# Minibinder design against an ABM domain-containing protein

The target was an ABM domain-containing protein from unclassified candidate division NC10.

Target sequence: MTEPLTVIARARAKPGKESALEAALQALLLPTHQEPGCLFYALHRCNDIPGQFVTYERWASREALDAHLASVHVQALLSKLDALLAEPPEIVTYSVVSGGLPEKMRIG

Starting binder: MKYLTLWELARLFAKEVRKRFGDDGYFEKDYERLQKVFKKLAKEWRKNGGKMTEEEFIKLLDELLR

Predicted structure:
Amino acid sequence: MTEPLTVIARARAKPGKESALEAALQALLLPTHQEPGCLFYALHRCNDIPGQFVTYERWASREALDAHLASVHVQALLSKLDALLAEPPEIVTYSVVSGGLPEKMRIG
Amino acid sequence: MKYLTLWELARLFAKEVRKRFGDDGYFEKDYERLQKVFKKLAKEWRKNGGKMTEEEFIKLLDELLR
Repeated sequence: MTEPLTVIARARAKPGKESALEAALQALLLPTHQEPGCLFYALHRCNDIPGQFVTYERWASREALDAHLASVHVQALLSKLDALLAEPPEIVTYSVVSGGLPEKMRIG
Repeated sequence: MKYLTLWELARLFAKEVRKRFGDDGYFEKDYERLQKVFKKLAKEWRKNGGKMTEEEFIKLLDELLR
């Protein structure tokens, strides 16, 4: 039995690297969307903190997330991130807490 | 003694693969094998409750790539 995972990944660019970080993260969108285990994956630019981004992600299972991390597109990016990031990224998984209207708790 | 997060494990994997197999081209040939290796590492990391050090990661990686 598999249970979907929510991932919220936050990254903040070094001063002067904001556009480069955005472009690098944007380049992951299409390859990630093509992964069978990707239920939702959306890059967001922070309106309040220049150069801060989050991806809001939903994965079919922990195994699907592992496959994403093992993918060529993610592995190629991981080596480049140190040059772009002001600090280590913050990446945390979450489970949905029930109790509301299902259609208001789904993304997409 | 520091335990790796899942993302640190993925980043360390990317570094070790580049170190051992080179930067480019060659990887496309080993891609499916390397994906399976990482998935096994992540599974072991999860089985240990996320209590895997870099040293333990390297030992397991060496075993899986043997």

All structures and binding outcomes below were computed, and none was measured.

## Helices 1 and 2 at target Gln75 and Asp66

The first variant, Phe13→Arg/Ala14→Leu in the binder's helix 1, was predicted to bind worse than the starting design. Both original residues had rested against target Gln75, and Ala14 also made a backbone hydrogen bond to it and touched Leu78. The variant could not be placed reliably, perhaps because leucine crowded this close approach.

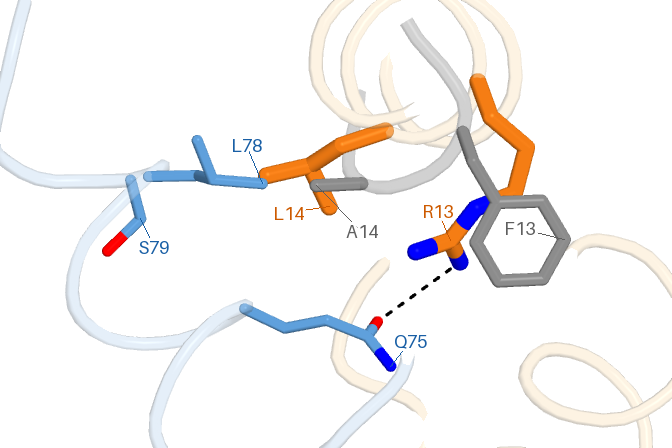
Ala14→Leu and Phe13→Arg near target Gln75, Leu78 and Ser79, with old side chains gray, new ones orange and target residues blue. Dashes in these pictures mark polar contacts in a single prediction; a bond that most other predictions lack is treated as absent in the text.

With Arg11→Glu/Ala14→Met/Gln35→Lys/Arg46→Met, the modelled interface deteriorated sharply. No dependable binding mode remained. Binder Arg11 and Arg46 had formed salt bridges with target Asp82 and Asp66, so reversing one charge and removing the other plausibly cost both anchors.

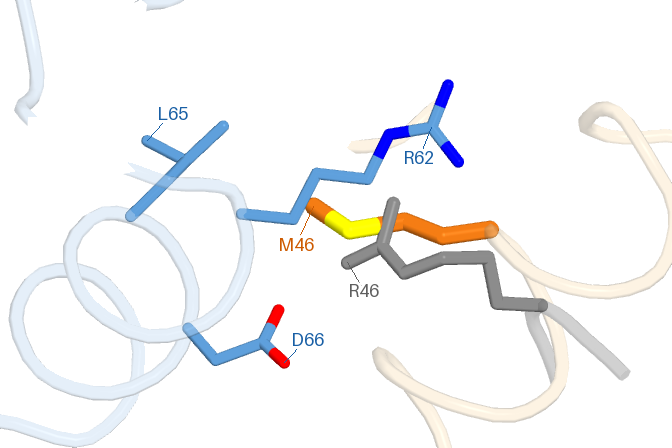
Arg46→Met beside target Arg62, Leu65 and Asp66.

Ala14→Ser/Lys39→Ile was predicted to be beneficial and became the working design. Binder Ser14 hydrogen-bonded to target Gln75 and still touched Leu78. In helix 2, Ile39 kept the lysine's contacts with target Asp66 and Ala67 and added Glu63, which also gained a salt bridge from binder Lys43. Either change could have supplied the benefit.

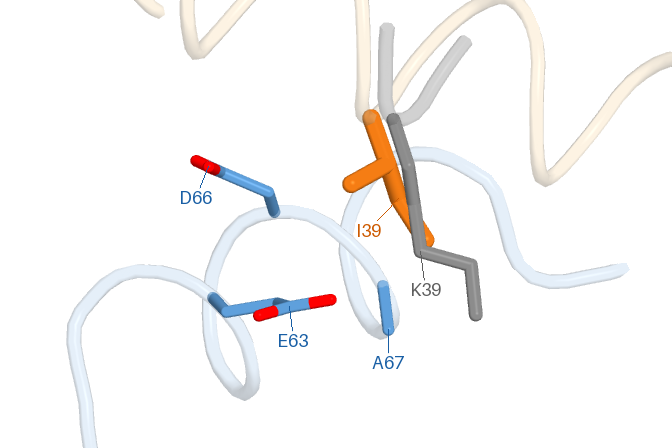
Lys39→Ile beside target Glu63, Asp66 and Ala67.

## The nonpolar surface around target Leu69

Phe13→Trp/Phe38→Trp was inferior to the working design by the score. Position 13 only grazed target Gln75 with either ring. Binder Trp38 still covered target Leu69 and Ala70 but exchanged packing on Asp66 for a hydrogen bond to its backbone. Binder Tyr26 lost target Val72, and Gln35 lost Ala67 and Ala70, suggesting that the extra bulk displaced neighbours.

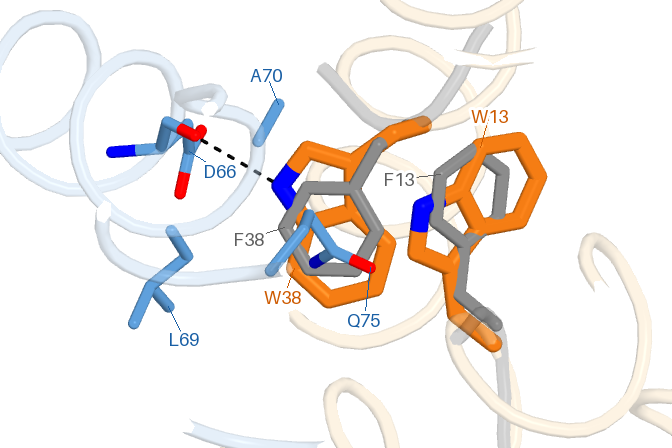
Phe38→Trp and Phe13→Trp with target Asp66, Leu69, Ala70 and Gln75.

Leu6→Met/Arg18→Gln/Phe27→Ala/Gln35→Asn was expected to hurt. Binder Met6 kept target Leu69 but lost Leu65, Gln18 hardly reached Ser79, and Ala27 gave up the ring's contacts with Val72 and Ala76. The shorter Asn35 lost a hydrogen bond to the backbone of target Ala67. Binder Phe13 settled onto target Gln75, but Ile39 and Ala42 left Asp66, so packing thinned overall.

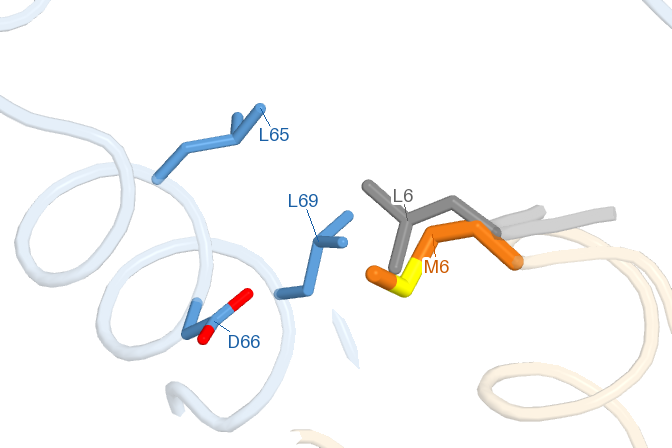
Leu6→Met near target Leu65, Asp66 and Leu69.

The modelled interface deteriorated with Leu6→Ile/Phe27→Leu. Binder Ile6 reached target Leu69 but not Leu65, and Leu27, in the loop, held neither Val72 nor Ala76. Both replacements were hydrophobic, so shape and reach probably mattered beyond nonpolar character.

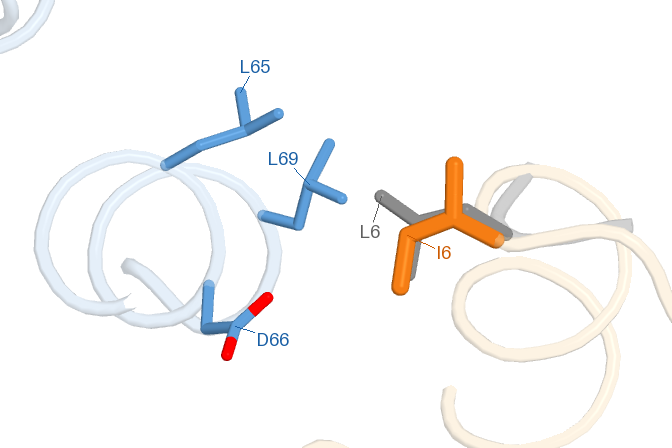
Leu6→Ile near target Leu65, Asp66 and Leu69.

Trp7→Ile/Phe13→Lys/Tyr26→Met/Ile39→Thr was predicted to be strongly deleterious. Its position on the target was uncertain. Binder Trp7 had spanned target Leu78, Leu81, Pro89 and Ile91, while Tyr26 had touched Val72 and Gln75 and hydrogen-bonded to the Ala70 backbone. Losing both rings may have removed too much support.

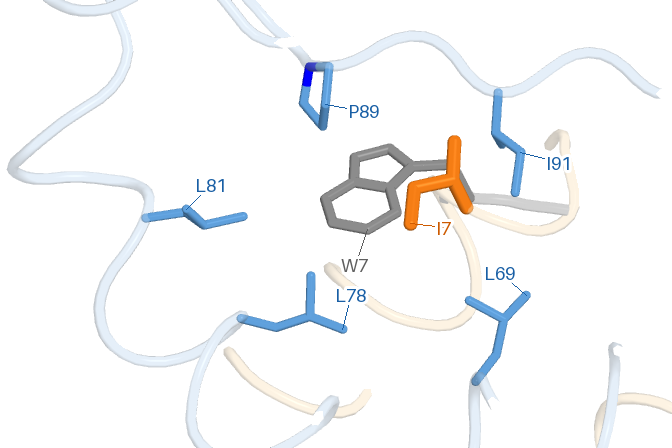
Trp7→Ile among target Leu69, Leu78, Leu81, Pro89 and Ile91.

## Helix 2 and the acidic patch

Ile39→Leu/Arg46→Lys was predicted to bind much worse. Although chemically conservative, the pair left no trustworthy pose. Binder Ile39 had fitted against target Glu63, Asp66 and Ala67, and Arg46 had paired with Asp66 while lying against the like-charged Arg62. Arginine's broad guanidinium group may suit that arrangement better than lysine's amine, but neither change was tried alone.

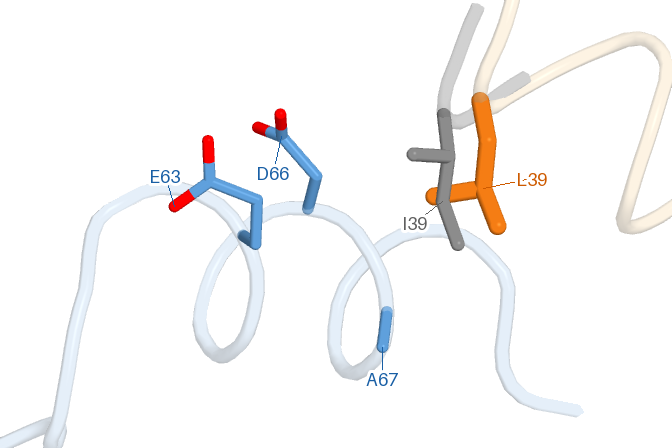
Ile39→Leu beside target Glu63, Asp66 and Ala67.

For Leu6→Phe/Ser14→Ile/Tyr26→His/Tyr31→Ala, the modelled interface deteriorated greatly. No convincing complex emerged. The changes enlarged two closely placed helix 1 residues, removed the serine hydroxyl near target Gln75 and shrank both tyrosines around target Val72. Crowding and lost packing were both possible causes.

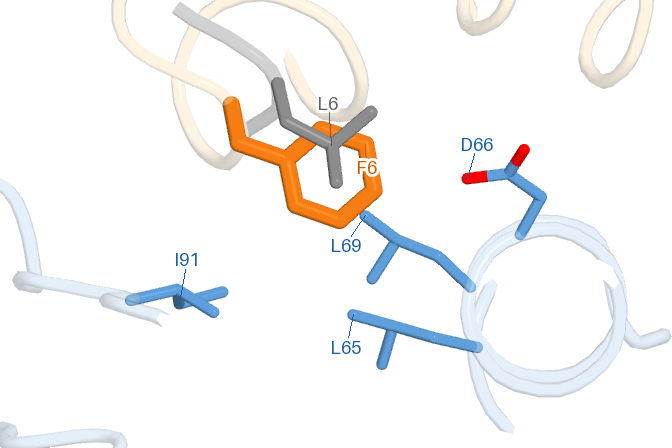
Leu6→Phe near target Leu65, Asp66, Leu69 and Ile91.

Ala42→Ser/Lys43→Ile was expected to hurt. Binder Ser42 touched target Asp66 just as alanine had, whereas Ile43 made no lasting contact. The lysine's lost packing and salt bridge with target Glu63 offered the likelier explanation.

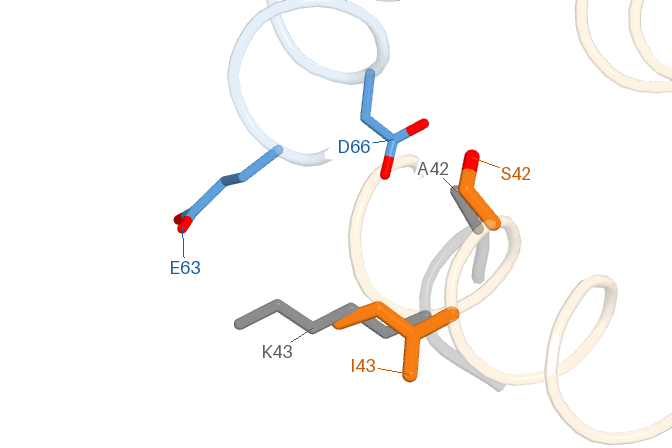
Ala42→Ser and Lys43→Ile facing target Glu63 and Asp66.

By the score, Arg11→Lys/Ile39→Thr was inferior. Binder Lys11 preserved the salt bridge to target Asp82. The smaller Thr39, however, left target Glu63 and Ala67 and only brushed Asp66, and the bridge from binder Lys43 to Glu63 disappeared. Isoleucine's bulk may have helped seat this stretch of helix.

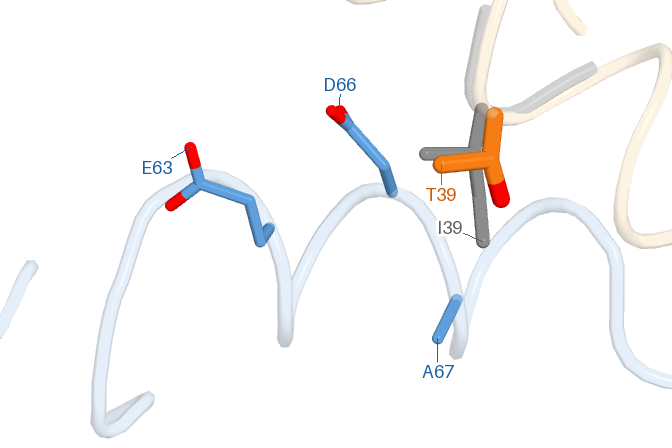
Ile39→Thr beside target Glu63, Asp66 and Ala67.

## Helix 1 along target Leu78

Leu6→Met/Ser14→Leu was predicted to be deleterious. This time binder Met6 kept target Leu65 and Leu69 and added Ile91. Leu14 touched target Leu78 and Ser79 but lost the Gln75 hydrogen bond. Binder Tyr26, Gln35 and Phe38 each lost a contact too, as though the leucine had nudged the whole binder.

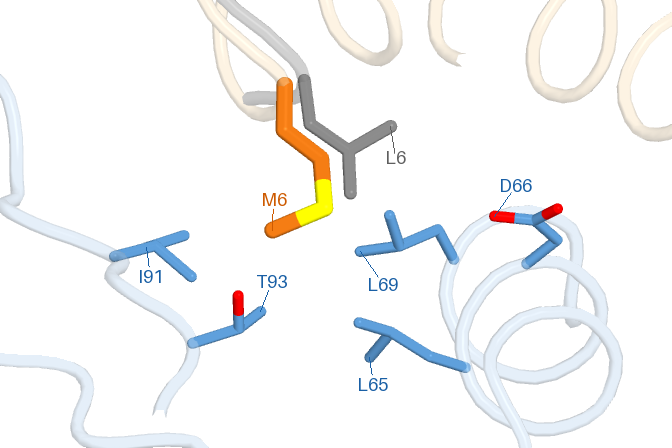
Leu6→Met among target Leu65, Asp66, Leu69, Ile91 and Thr93.

Arg11→Ile/Lys43→Arg was predicted to bind worse. Binder Ile11 packed against target Leu78 in place of the salt bridge to Asp82. Arg43 only skimmed target Glu63 and Asp66, and binder Tyr26 lost Val72. One new nonpolar contact apparently did not repay two lost charge pairs.

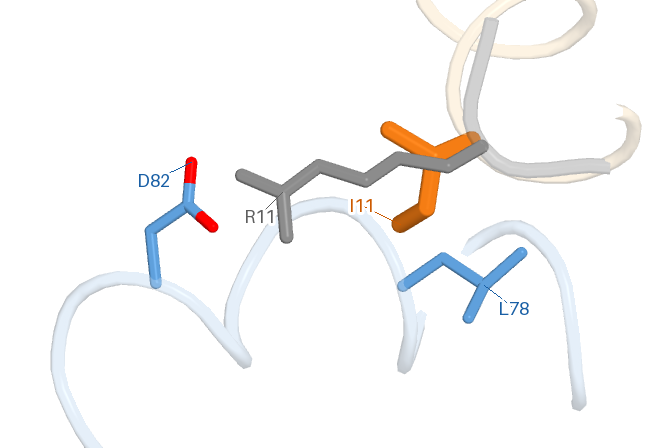
Arg11→Ile near target Leu78 and Asp82.

Ser14→Asp/Ala42→Ile/Lys43→His/Arg46→Leu was far inferior by the score. The binder found no well-defined placement. The changes removed the positive charges paired with target Glu63 and Asp66, added bulk next to Asp66 and put a carboxylate by the nonpolar Leu78. Any of these could have contributed.

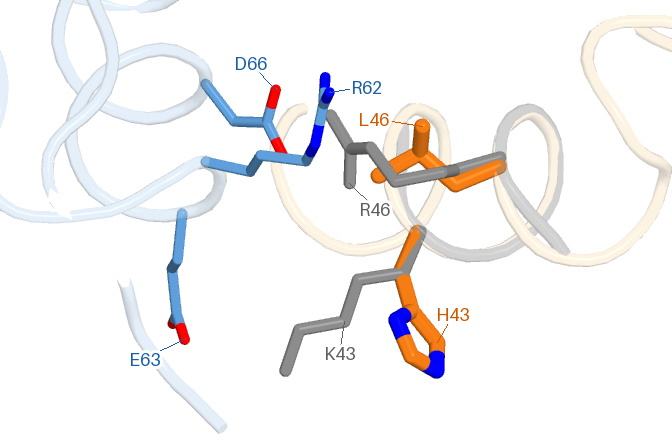
Arg46→Leu and Lys43→His near target Arg62, Glu63 and Asp66, with the variant laid onto the earlier design's pose.

With Trp7→Tyr/Ser14→Gly, the modelled interface improved greatly, and this variant became the working design. Binder Tyr7 kept target Leu78, Pro89 and Ile91 but not Leu81. Gly14 and Ala10 both made backbone hydrogen bonds to target Gln75. In the loop, Glu28 gained target Val72 while Tyr26 lost its contacts. The smaller residues may have let helix 1 sit closer, though the contacts alone did not explain so large a gain.

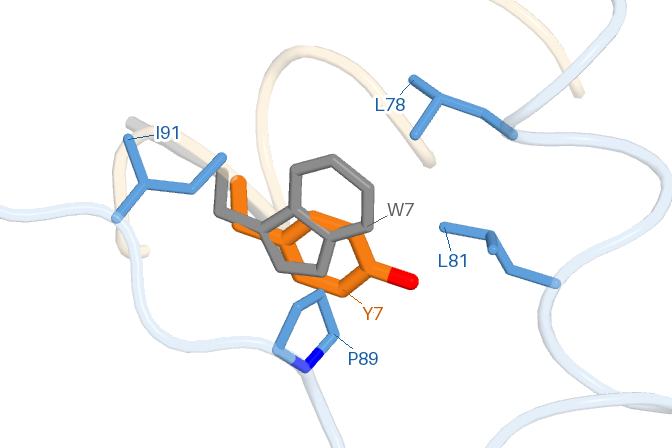
Trp7→Tyr against target Leu78, Leu81, Pro89 and Ile91.

## Around target Val72 and Gln75

Glu28→Lys/Tyr31→Val/Gln35→Lys/Lys43→Arg was expected to help, and all four changes were carried forward. Binder Lys28 left target Val72, while Val31 kept that contact. Lys35 lay on target Ala70 and Ser71, giving up the glutamine's hydrogen bond to Ala67. Arg43 formed a salt bridge with target Glu63, which the lysine had by then scarcely touched. Binder Tyr26 regained the target's Ala70 backbone and Gln75, although Phe27 lost Gln75. The restored polar contacts may have accounted for the gain.

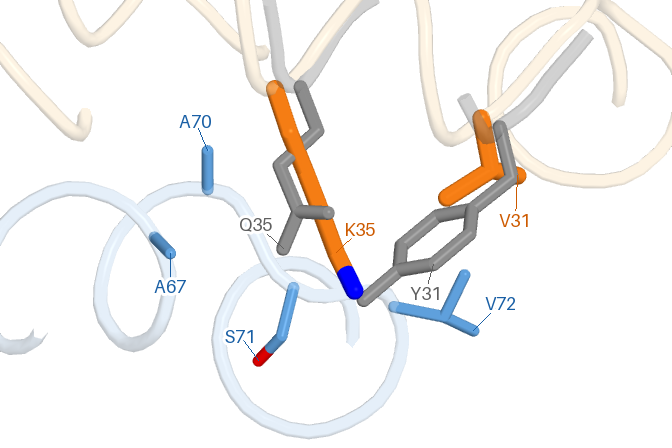
Gln35→Lys and Tyr31→Val beside target Ala67, Ala70, Ser71 and Val72.

Tyr7→Phe/Ala10→Asp/Arg11→Tyr/Phe27→Ala was predicted to bind far worse. Binder Phe7 added target Leu81, and Asp10 hydrogen-bonded to Gln75, but the aspartate also pressed against Leu69 and Leu78, probably a costly setting for a charge. Tyr11 offered target Asp82 a hydrogen bond instead of a salt bridge, and Ala27 lost Val72.

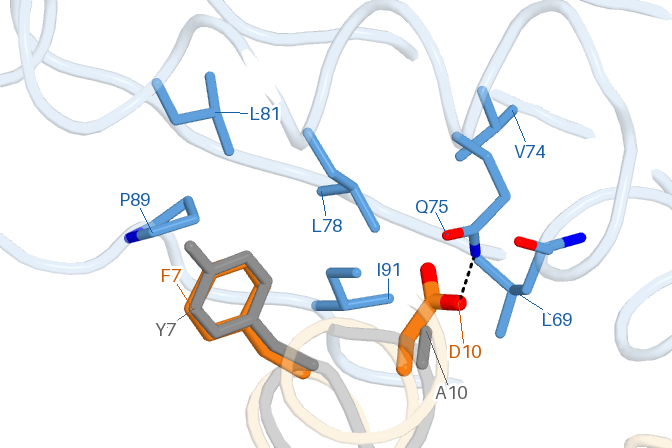
Tyr7→Phe and Ala10→Asp among target Leu69, Val74, Gln75, Leu78, Leu81, Pro89 and Ile91.

The modelled interface deteriorated with Ala10→Val/Gly14→Ser. Binder Ser14 hydrogen-bonded to target Gln75, which the glycine had only grazed in the latest working design. Val10 touched target Leu69 but lost the backbone hydrogen bond to Gln75, and binder Tyr7 slipped off Leu78. The added bulk may have lifted helix 1.

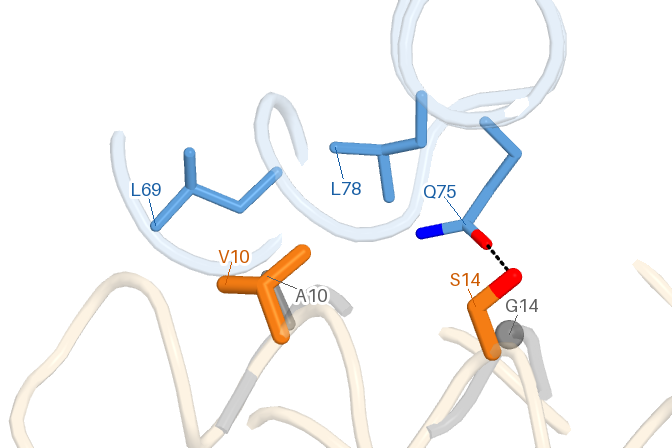
Ala10→Val and Gly14→Ser near target Leu69, Gln75 and Leu78.

## What this target wants from a binder

The best design carried Trp7→Tyr/Ala14→Gly/Glu28→Lys/Tyr31→Val/Gln35→Lys/Lys39→Ile/Lys43→Arg. It was predicted to bind far better than the starting design, with a confidently modelled interface.

Final sequence: MKYLTLYELARLFGKEVRKRFGDDGYFKKDVERLKKVFIKLAREWRKNGGKMTEEEFIKLLDELLR

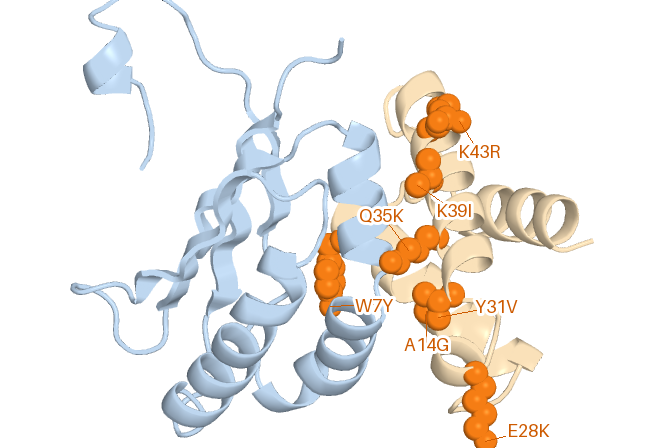
The final complex, with the target pale blue, the binder pale orange and side chains that differ from the start as orange spheres.

Because every variant combined changes, preferences at single positions were inferences. In helix 1, the predictions favored leucine at binder position 6 against target Leu69 and tyrosine at 7 over Leu78, Pro89 and Ile91. Beside target Gln75 they favored very small residues, alanine at 10 and glycine at 14.

In the loop and helix 2, they favored Tyr26 and Phe27 around target Val72, where valine sufficed at binder position 31. Binder Phe38 suited target Leu69 and Ala70, as Ile39 and a small residue at 42 suited the surface at Asp66. Positive side chains at binder positions 11, 43 and 46, all arginines in the end, paired with target Asp82, Glu63 and Asp66 respectively.

The predictions argued against bulk or negative charge at binder positions 10 and 14, stripping the rings from 7, 26 or 27, and giving up the salt bridges. Even conservative swaps at 6, 38, 39 and 46 appeared only in variants predicted to bind worse.